Designing a minibinder against a Frankia polyketide cyclase/dehydrase

This site on the polyketide cyclase/dehydrase from Frankia posed a problem of mixed chemistry: greasy valine, leucine and phenylalanine side chains lay among loops carrying aspartates. Covering nonpolar surface generally helps binding, but stripping water from nearby charged groups has a cost. All structures and binding effects described here were computed, not measured.

Target sequence: MPQVSDDLVTDRPIEAVFDFAATAGHWPRWHPAARRVEGAVDRPARLGDRILEQVTVAGVDNTVTWTIVDCERPQRLAFTTDVDAGQVRIGYALAALADGRTRFRRTVDFPDLGPAFADAMRAQSVEGLANLARLLAEGGADPAPAAAADPVG

Starting binder, 69 residues: PKYPPDLTPDQIYIALEMFGIDKAKEQIKEEYEAHGNEEGLAILEEQVAEARARKAERERKKREKAEQQ

Predicted starting complex, target first:
């Protein structure tokens, strides 16, 4: 069972980090494989949400459907998609550090599709986390939109 | 989506295992035919047959496991 895992540390509060990373509409801004997303994409994901994503991995285009299978805001999120060779699982794990910073860890479990695929997954994970760290550091990684007010709720 | 006309065997393998055998085959075949890539078409045919055999074996194992309780 091949796995890649990368983490970053940021000055942003844990809730802001979770909400940004868990909002699939932002994925194309930081993850190099993510081209376009549809579904529950304009707010942080919740358990049971489904997200359609157009991806390019190792030069190959694909469309996958993610299902959120675990969610405990702001500490963790997990989502899966089934492909012919098995399942891909992505997990976010966040921790508030003693100095007020946030550690964000992203882990991908994927089928054994040979070294070229594994190399691509590793490279994309490293690049994706570097991009996300940069967006968070720029203070603008437009946080998830404020929860829609319930003006007439 | 558009595939390049000269995918490597590893890229074809990945496409068949991730994208779905019939869909990936159709897209790759279309691109190879457009570029006259006869060698690529022969490789694709072999890899499709192998992918179908792997998928059939995974489905057989799933049925056996479900029957064991």
């Amino acid at each position: 069972m091949p796995q890649v895992s990368d983490d970053l540390v940021t000055d942003r509060p844990i809730e802001a980090v979770f909400d940004f990373a868990a909002t699939a509409g932002h994925w194309p801004r930081w993850h190099p494989a993510a081209r376009r997303v549809e579904g529950a994409v304009d707010r942080p994901a919740r358990l049971g949400d489904r997200i359609l994503e157009q991806v390019t991995v190792a030069g190959v285009d694909n469309t996958v459907t993610w299902t959120i299978v675990d969610c405990e805001r702001p500490q963790r999120l997990a989502f899966t998609t089934d492909v012919d060779a098995g399942q891909v699982r992505i997990g976010y794990a966040l921790a508030a550090l003693a100095d007020g910073r946030t550690r964000f860890r992203r882990t991908v479990d994927f089928p054994d599709l040979g070294p070229a695929f594994a190399d691509a997954m590793r490279a994309q994970s490293v690049e994706g986390l570097a991009n996300l760290a940069r967006l968070l550091a720029e203070g603008g990684a437009d946080p998830a939109p404020a929860a829609a007010a319930d003006p007439v709720g | 989506p558009k595939y390049p006309p000269d995918l490597t065997p590893d890229q074809i393998y990945i496409a068949l295992e991730m994208f779905g055998i019939d869909k990936a085959k159709e897209q790759i075949k279309e691109e190879y035919e457009a570029h006259g890539n006869e060698e690529g078409l022969a490789i694709l045919e072999e890899q499709v047959a192998e992918a179908r055999a792997r998928k059939a074996e995974r489905e057989r194992k799933k049925r056996e496991k479900a029957e064991q309780q």

The starting binder docked mainly through helix 1. Its Ile14 and Met18 lay against target Phe117, Met18 also reached target Val83 and Leu113, and Glu17 formed backbone-to-backbone hydrogen bonds with target Asp84 and Ala85. From helix 3, Lys55 made a salt bridge to that aspartate and Arg58 bonded to its backbone. Every mutation below was made in the binder, on the best design so far, called the current lead.

Of the starting design and the Asp10Asn/Tyr13Arg candidate, the better predicted binder was the candidate. In helix 1, Asn10 rested on target Ala116 as the aspartate had, while Arg13 gave up the tyrosine's contact with target Leu113 and found no steady partner. Binder Arg58 gained a hydrogen bond to the backbone of target Ala85. A more positive helix may have suited this acidic site, though neither mutation could be credited alone. Both were carried forward.

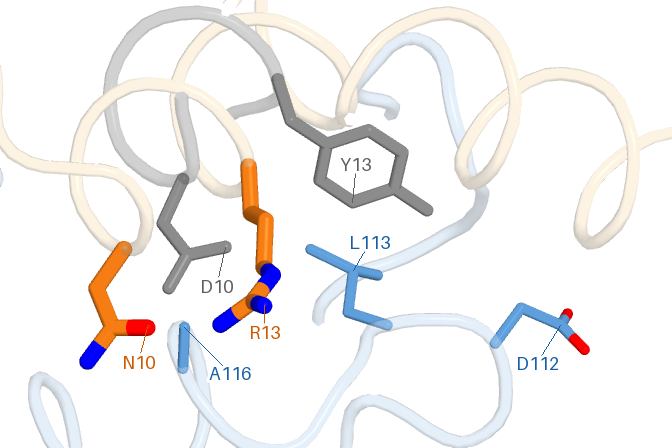
Tyr13Arg and Asp10Asn near target Asp112, Leu113 and Ala116, with old side chains gray, new ones orange and target residues blue. In every panel, a dashed line is a polar contact in that particular model; the discussion ignores those that don't recur across predictions.

Tyr3Leu/Leu7Glu gave a worse predicted binder than the current lead. In the binder's opening loop, Tyr3 had grazed target Val60, Leu3 held no lasting contact, and position 7 had none before or after. The binder shifted, bringing its Ala15 and Phe19 onto target Val57 and losing the new Arg58 hydrogen bond, so the harm may have been indirect.

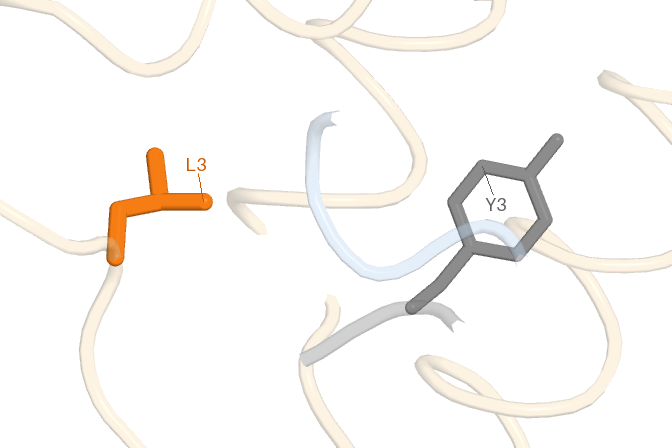
Tyr3Leu, with the old binder laid onto the new pose and no target residue near enough to draw.

Candidate Ile14Lys behaved in the modelling as a severely compromised binder. Ile14 had rested on target Phe117 from helix 1, and with lysine no reliable docking emerged. Burying a charge against nonpolar surface was the likely cost.

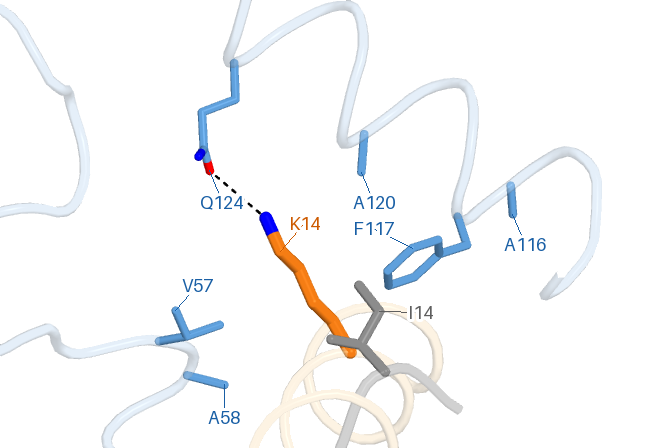
Ile14Lys among target residues including Val57, Ala116 and Phe117.

For Tyr3Asn/Glu17Thr, predicted affinity was far lower than the current lead's. The light touch of Tyr3 on target Val60 and the backbone bonds of Glu17 gave way to an uncertain placement. Beta-branched threonine may have distorted the end of helix 1, but it was not tested alone.

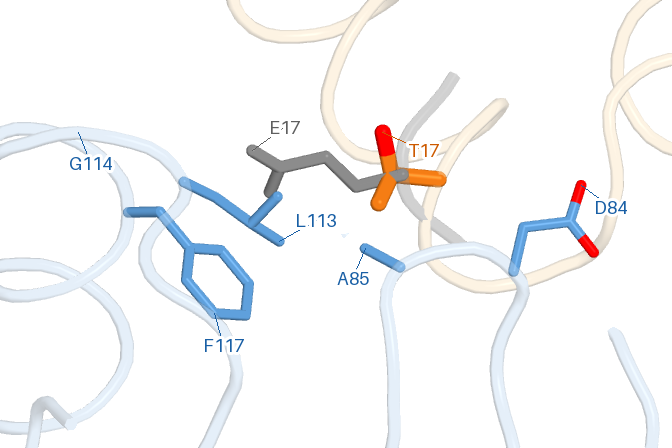
Glu17Thr beside target Asp84, Ala85 and Leu113.

Binding under Arg13Leu/Gly20Asn was predicted to be impaired. Position 13 had no stable partner either way, and position 20, in the loop after helix 1, still only brushed target Asp84. Binder Ile21 picked up contacts with that aspartate while Asn10 left target Ala116, a trade that did not clearly explain the loss.

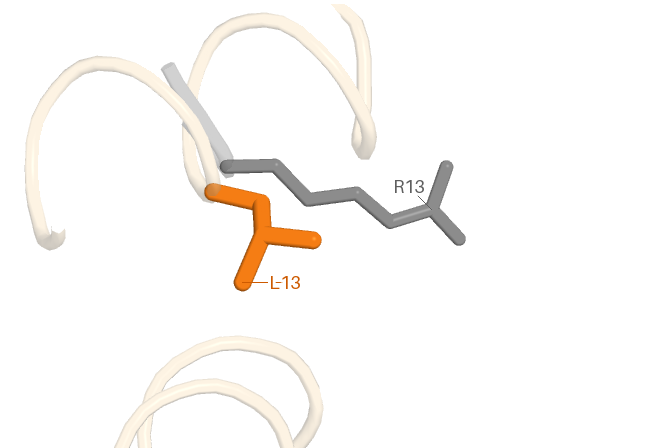
Arg13Leu, with the old binder overlaid on the new pose and no target residue within drawing range.

Between the current lead and Tyr3Leu/Met18Gln, the lead was by far the better predicted binder. Met18 had nestled against target Val83 and Phe117, and the candidate could not be placed with confidence. A polar amide probably suited that greasy patch poorly, although Tyr3Leu may have contributed.

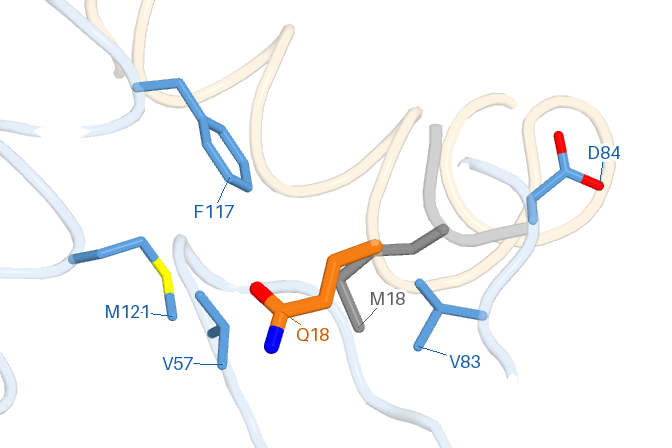
Met18Gln with target Val57, Val83, Phe117 and Met121.

Gln11Leu/Glu17Tyr made a far worse binder in the prediction, with no dependable pose. In helix 1, Gln11 had hydrogen-bonded to the backbone of target Ala58, which a leucine side chain cannot do. Tyrosine also added bulk where Glu17 had met target Leu113. Either could have been responsible.

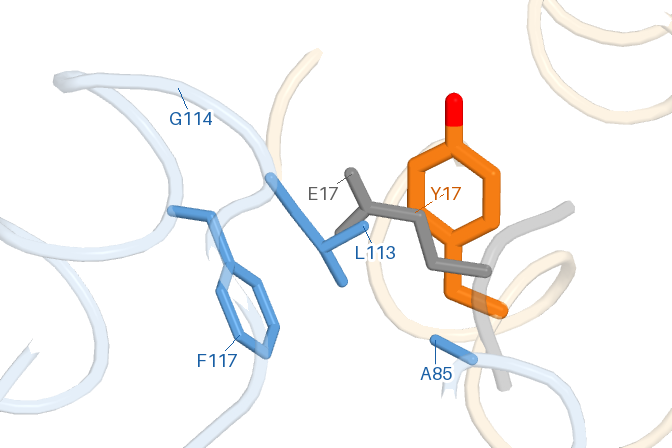
Glu17Tyr next to target Ala85, Leu113 and Phe117.

Candidate Glu17Gly behaved as an improved binder in the calculations. Glycine surrendered the contact with target Leu113 but kept the backbone bonds to target Asp84 and Ala85, and binder Arg13 gained a salt bridge to target Asp112. Glycine usually costs a helix some stability, but removing a carboxylate near the target's aspartates plausibly eased repulsion and allowed a closer fit. The mutation joined the current lead.

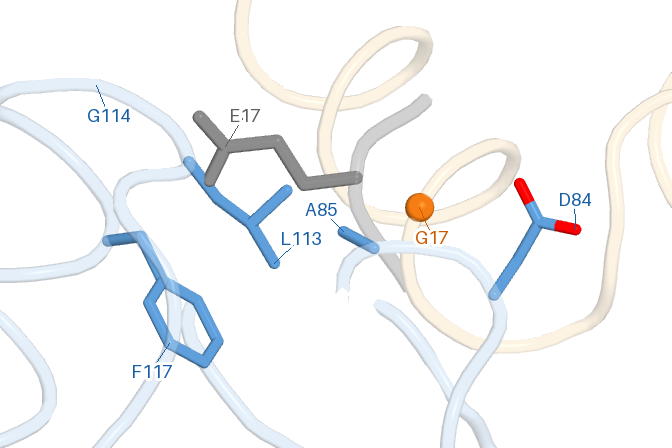
Glu17Gly with target Asp84, Ala85, Leu113 and Phe117.

With Arg13Lys, expected affinity fell below that of the current lead. Arg13 by now held target Asp112 through both a salt bridge and a hydrogen bond to its backbone, while lying along target Leu113 and Gly114. Lysine kept only the packing, suggesting that charge alone could not replace arginine's forked, hydrogen-bonding head.

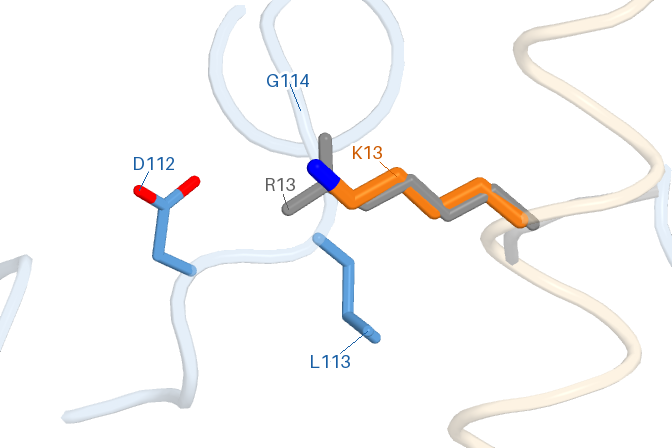
Arg13Lys beside target Asp112, Leu113 and Gly114.

Modelled binding under Leu16Phe/Met18Asn was badly impaired, and no trustworthy pose remained. In helix 1, Leu16 had only skimmed target Asp84, whereas Met18 had contacted target Asn62, Val83, Leu113 and Phe117. The short, polar asparagine was therefore the likelier culprit.

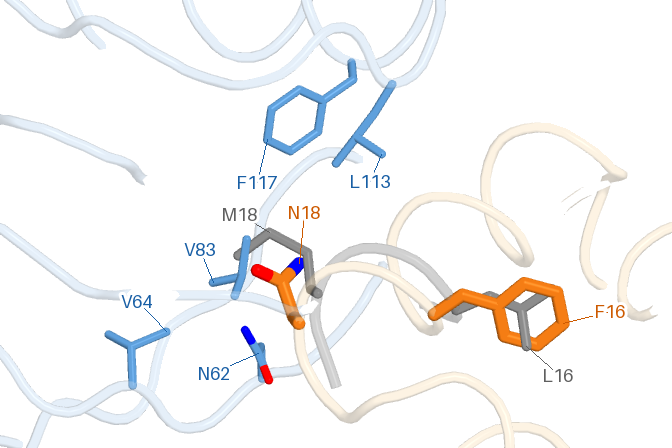
Met18Asn and Leu16Phe laid onto the earlier design's pose, with target Asn62, Val83, Leu113 and Phe117.

Of the current lead and Arg13Ala, the lead was predicted to bind far better. Alanine lost both the bonds to target Asp112 and the packing that lysine had retained, and binder Lys55 lost its salt bridge to target Asp84. In this pose, arginine's long stem apparently contributed along with its tip.

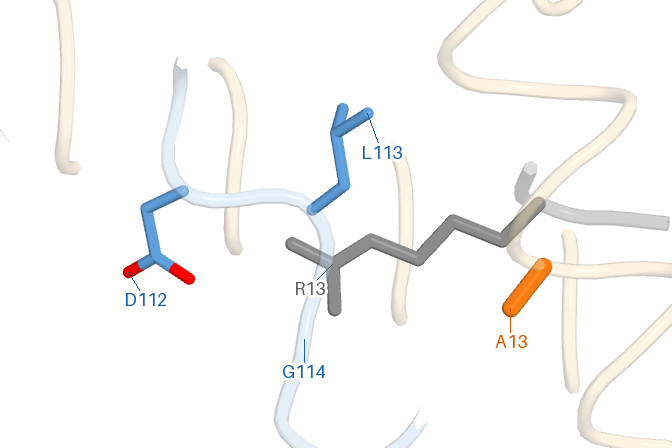
Arg13Ala with target Asp112, Leu113 and Gly114.

Leu16Met yielded a worse computed binder. Both side chains barely reached target Asp84, but contacts changed elsewhere. Binder Gln11 lost its hydrogen bond to target Ala58, and both Gln11 and Ile14 came off target Val60. New packing, including binder Phe19 on target Val57, seemingly did not compensate.

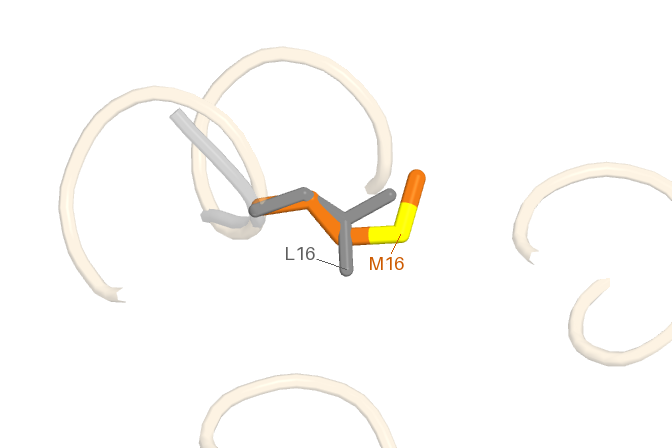
Leu16Met, with no target residue close enough to show.

Candidate Asn10Trp/Gln11Asp behaved as a weakened binder in the model. Tryptophan extended the contact with target Ala116 to Pro115, but Asp11 merely touched target Ala58, its carboxylate being unable to donate a hydrogen bond as glutamine can. The binder moved, pulling Ile14 off target Val60 and Met18 off target Asn62, which may have outweighed the added packing.

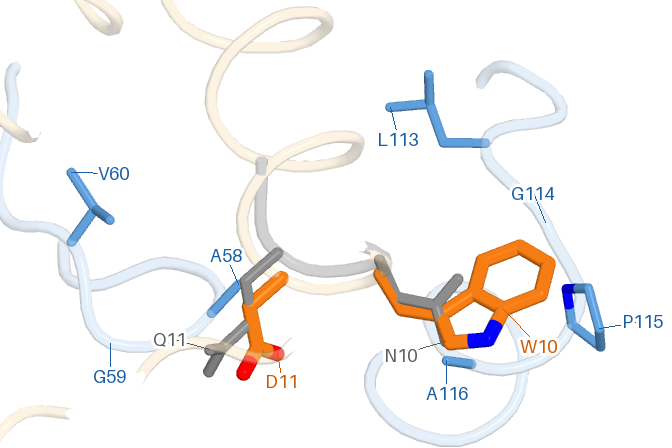
Asn10Trp and Gln11Asp near target Ala58, Val60, Pro115 and Ala116.

The predicted affinity of Leu16Arg/Gly17Pro was far lower than the current lead's, and its docking was unresolved. Leu16 had been peripheral, but Gly17 had bonded to the backbone of target Asp84 and Ala85. Proline lacks an amide hydrogen and tends to bend helices, so it could have spoiled that geometry, though the arginine's share was unknown.

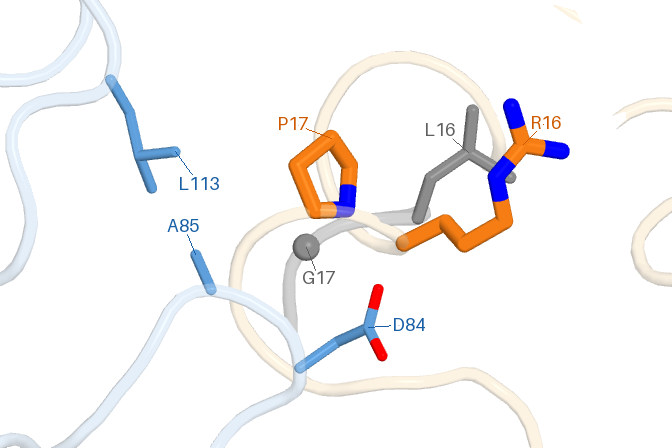
Gly17Pro and Leu16Arg beside target Asp84, Ala85 and Leu113.

Binding under Gly17Met/Met18His was computed to be greatly impaired, again without a convincing pose. The pair put bulk back where the two backbones met and set a polar ring where Met18 had contacted target Val83, Leu113 and Phe117. Either might have disrupted the fit.

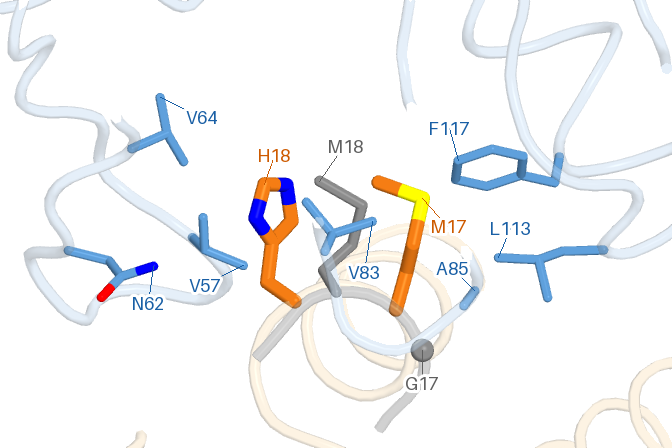
Gly17Met and Met18His among target Val83, Ala85, Leu113 and Phe117.

Between the current lead and Arg13Pro/Phe19Asn, neither was clearly the better predicted binder, so the lead stayed. Pro13 lost the bonds to target Asp112 and just grazed target Leu113. At the end of helix 1, Asn19 kept phenylalanine's contact with target Asn62 and added a hydrogen bond to it. That bond, or the accompanying shift in pose, may have offset the loss of arginine.

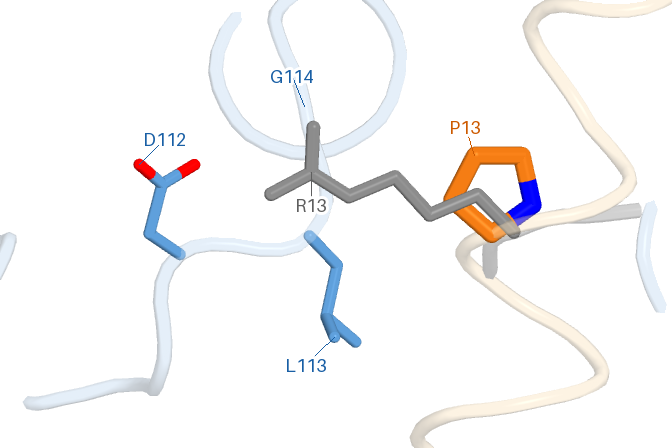
Arg13Pro near target Asp112, Leu113 and Gly114.

Pro1Asn/Arg13His produced a much worse predicted binder. The binder's first residue remained marginal, brushing target Asp61 and now Arg35. His13 touched target Leu113 but made no bonds to Asp112, and binder Met18 slipped from target Asn62. The shorter, mostly neutral histidine seemed the more probable cause.

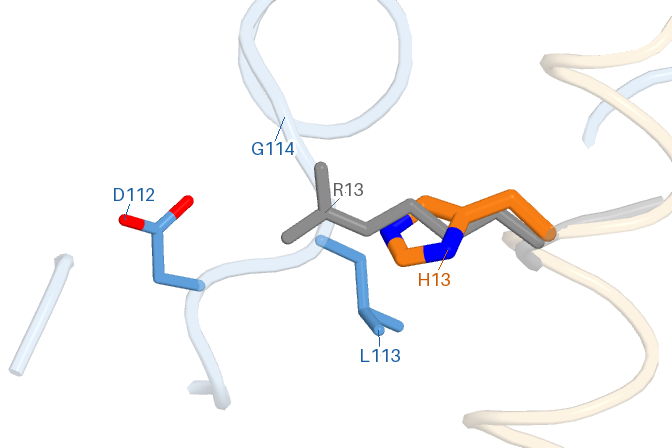
Arg13His alongside target Asp112, Leu113 and Gly114.

Candidate Asn10Glu/Phe19Gln behaved as an improved binder in the prediction, and both mutations were kept. Glu10 rested on target Ala116 as before, while Gln19 replaced ring packing on target Asn62 with a hydrogen bond. This echoed Asn19 and suggested that an amide suited that polar partner, although neither mutation was isolated.

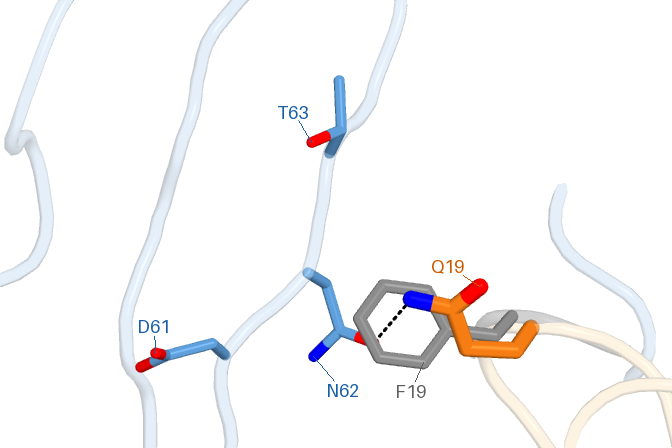
Phe19Gln with target Asp61, Asn62 and Thr63.

That candidate was the best overall. It differed from the start by Asp10Glu/Tyr13Arg/Glu17Gly/Phe19Gln and was predicted to bind far better, through a confidently modelled interface.

Final sequence: PKYPPDLTPEQIRIALGMQGIDKAKEQIKEEYEAHGNEEGLAILEEQVAEARARKAERERKKREKAEQQ

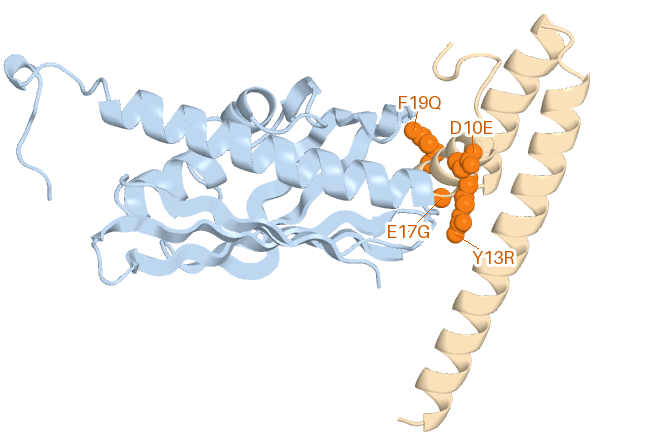
The whole final complex, with the target pale blue, the binder pale orange and side chains that differ from the start as orange spheres.

For this target, the predictions favored a helix with a nonpolar center: binder Ile14 on target Val60 and Phe117, and binder Met18 against target Val83, Leu113 and Phe117. At binder position 17 they preferred glycine, its backbone paired with target Asp84 and Ala85. Around that center they favored polar side chains with specific partners on the target: Gln11 for the Ala58 backbone, Arg13 for Asp112, Lys55 and Arg58 for Asp84, and probably an amide at position 19 for Asn62. Binder position 10 reached target Ala116 with several different side chains and showed no clear charge preference.

The predictions argued against a charge at binder position 14, against swapping Arg13 without a compensating change, and against assuming that a peripheral residue such as Leu16 was free to vary. Polar residues at 18 and bulky, branched or proline residues at 17 also looked best avoided, although that evidence came only from paired mutations.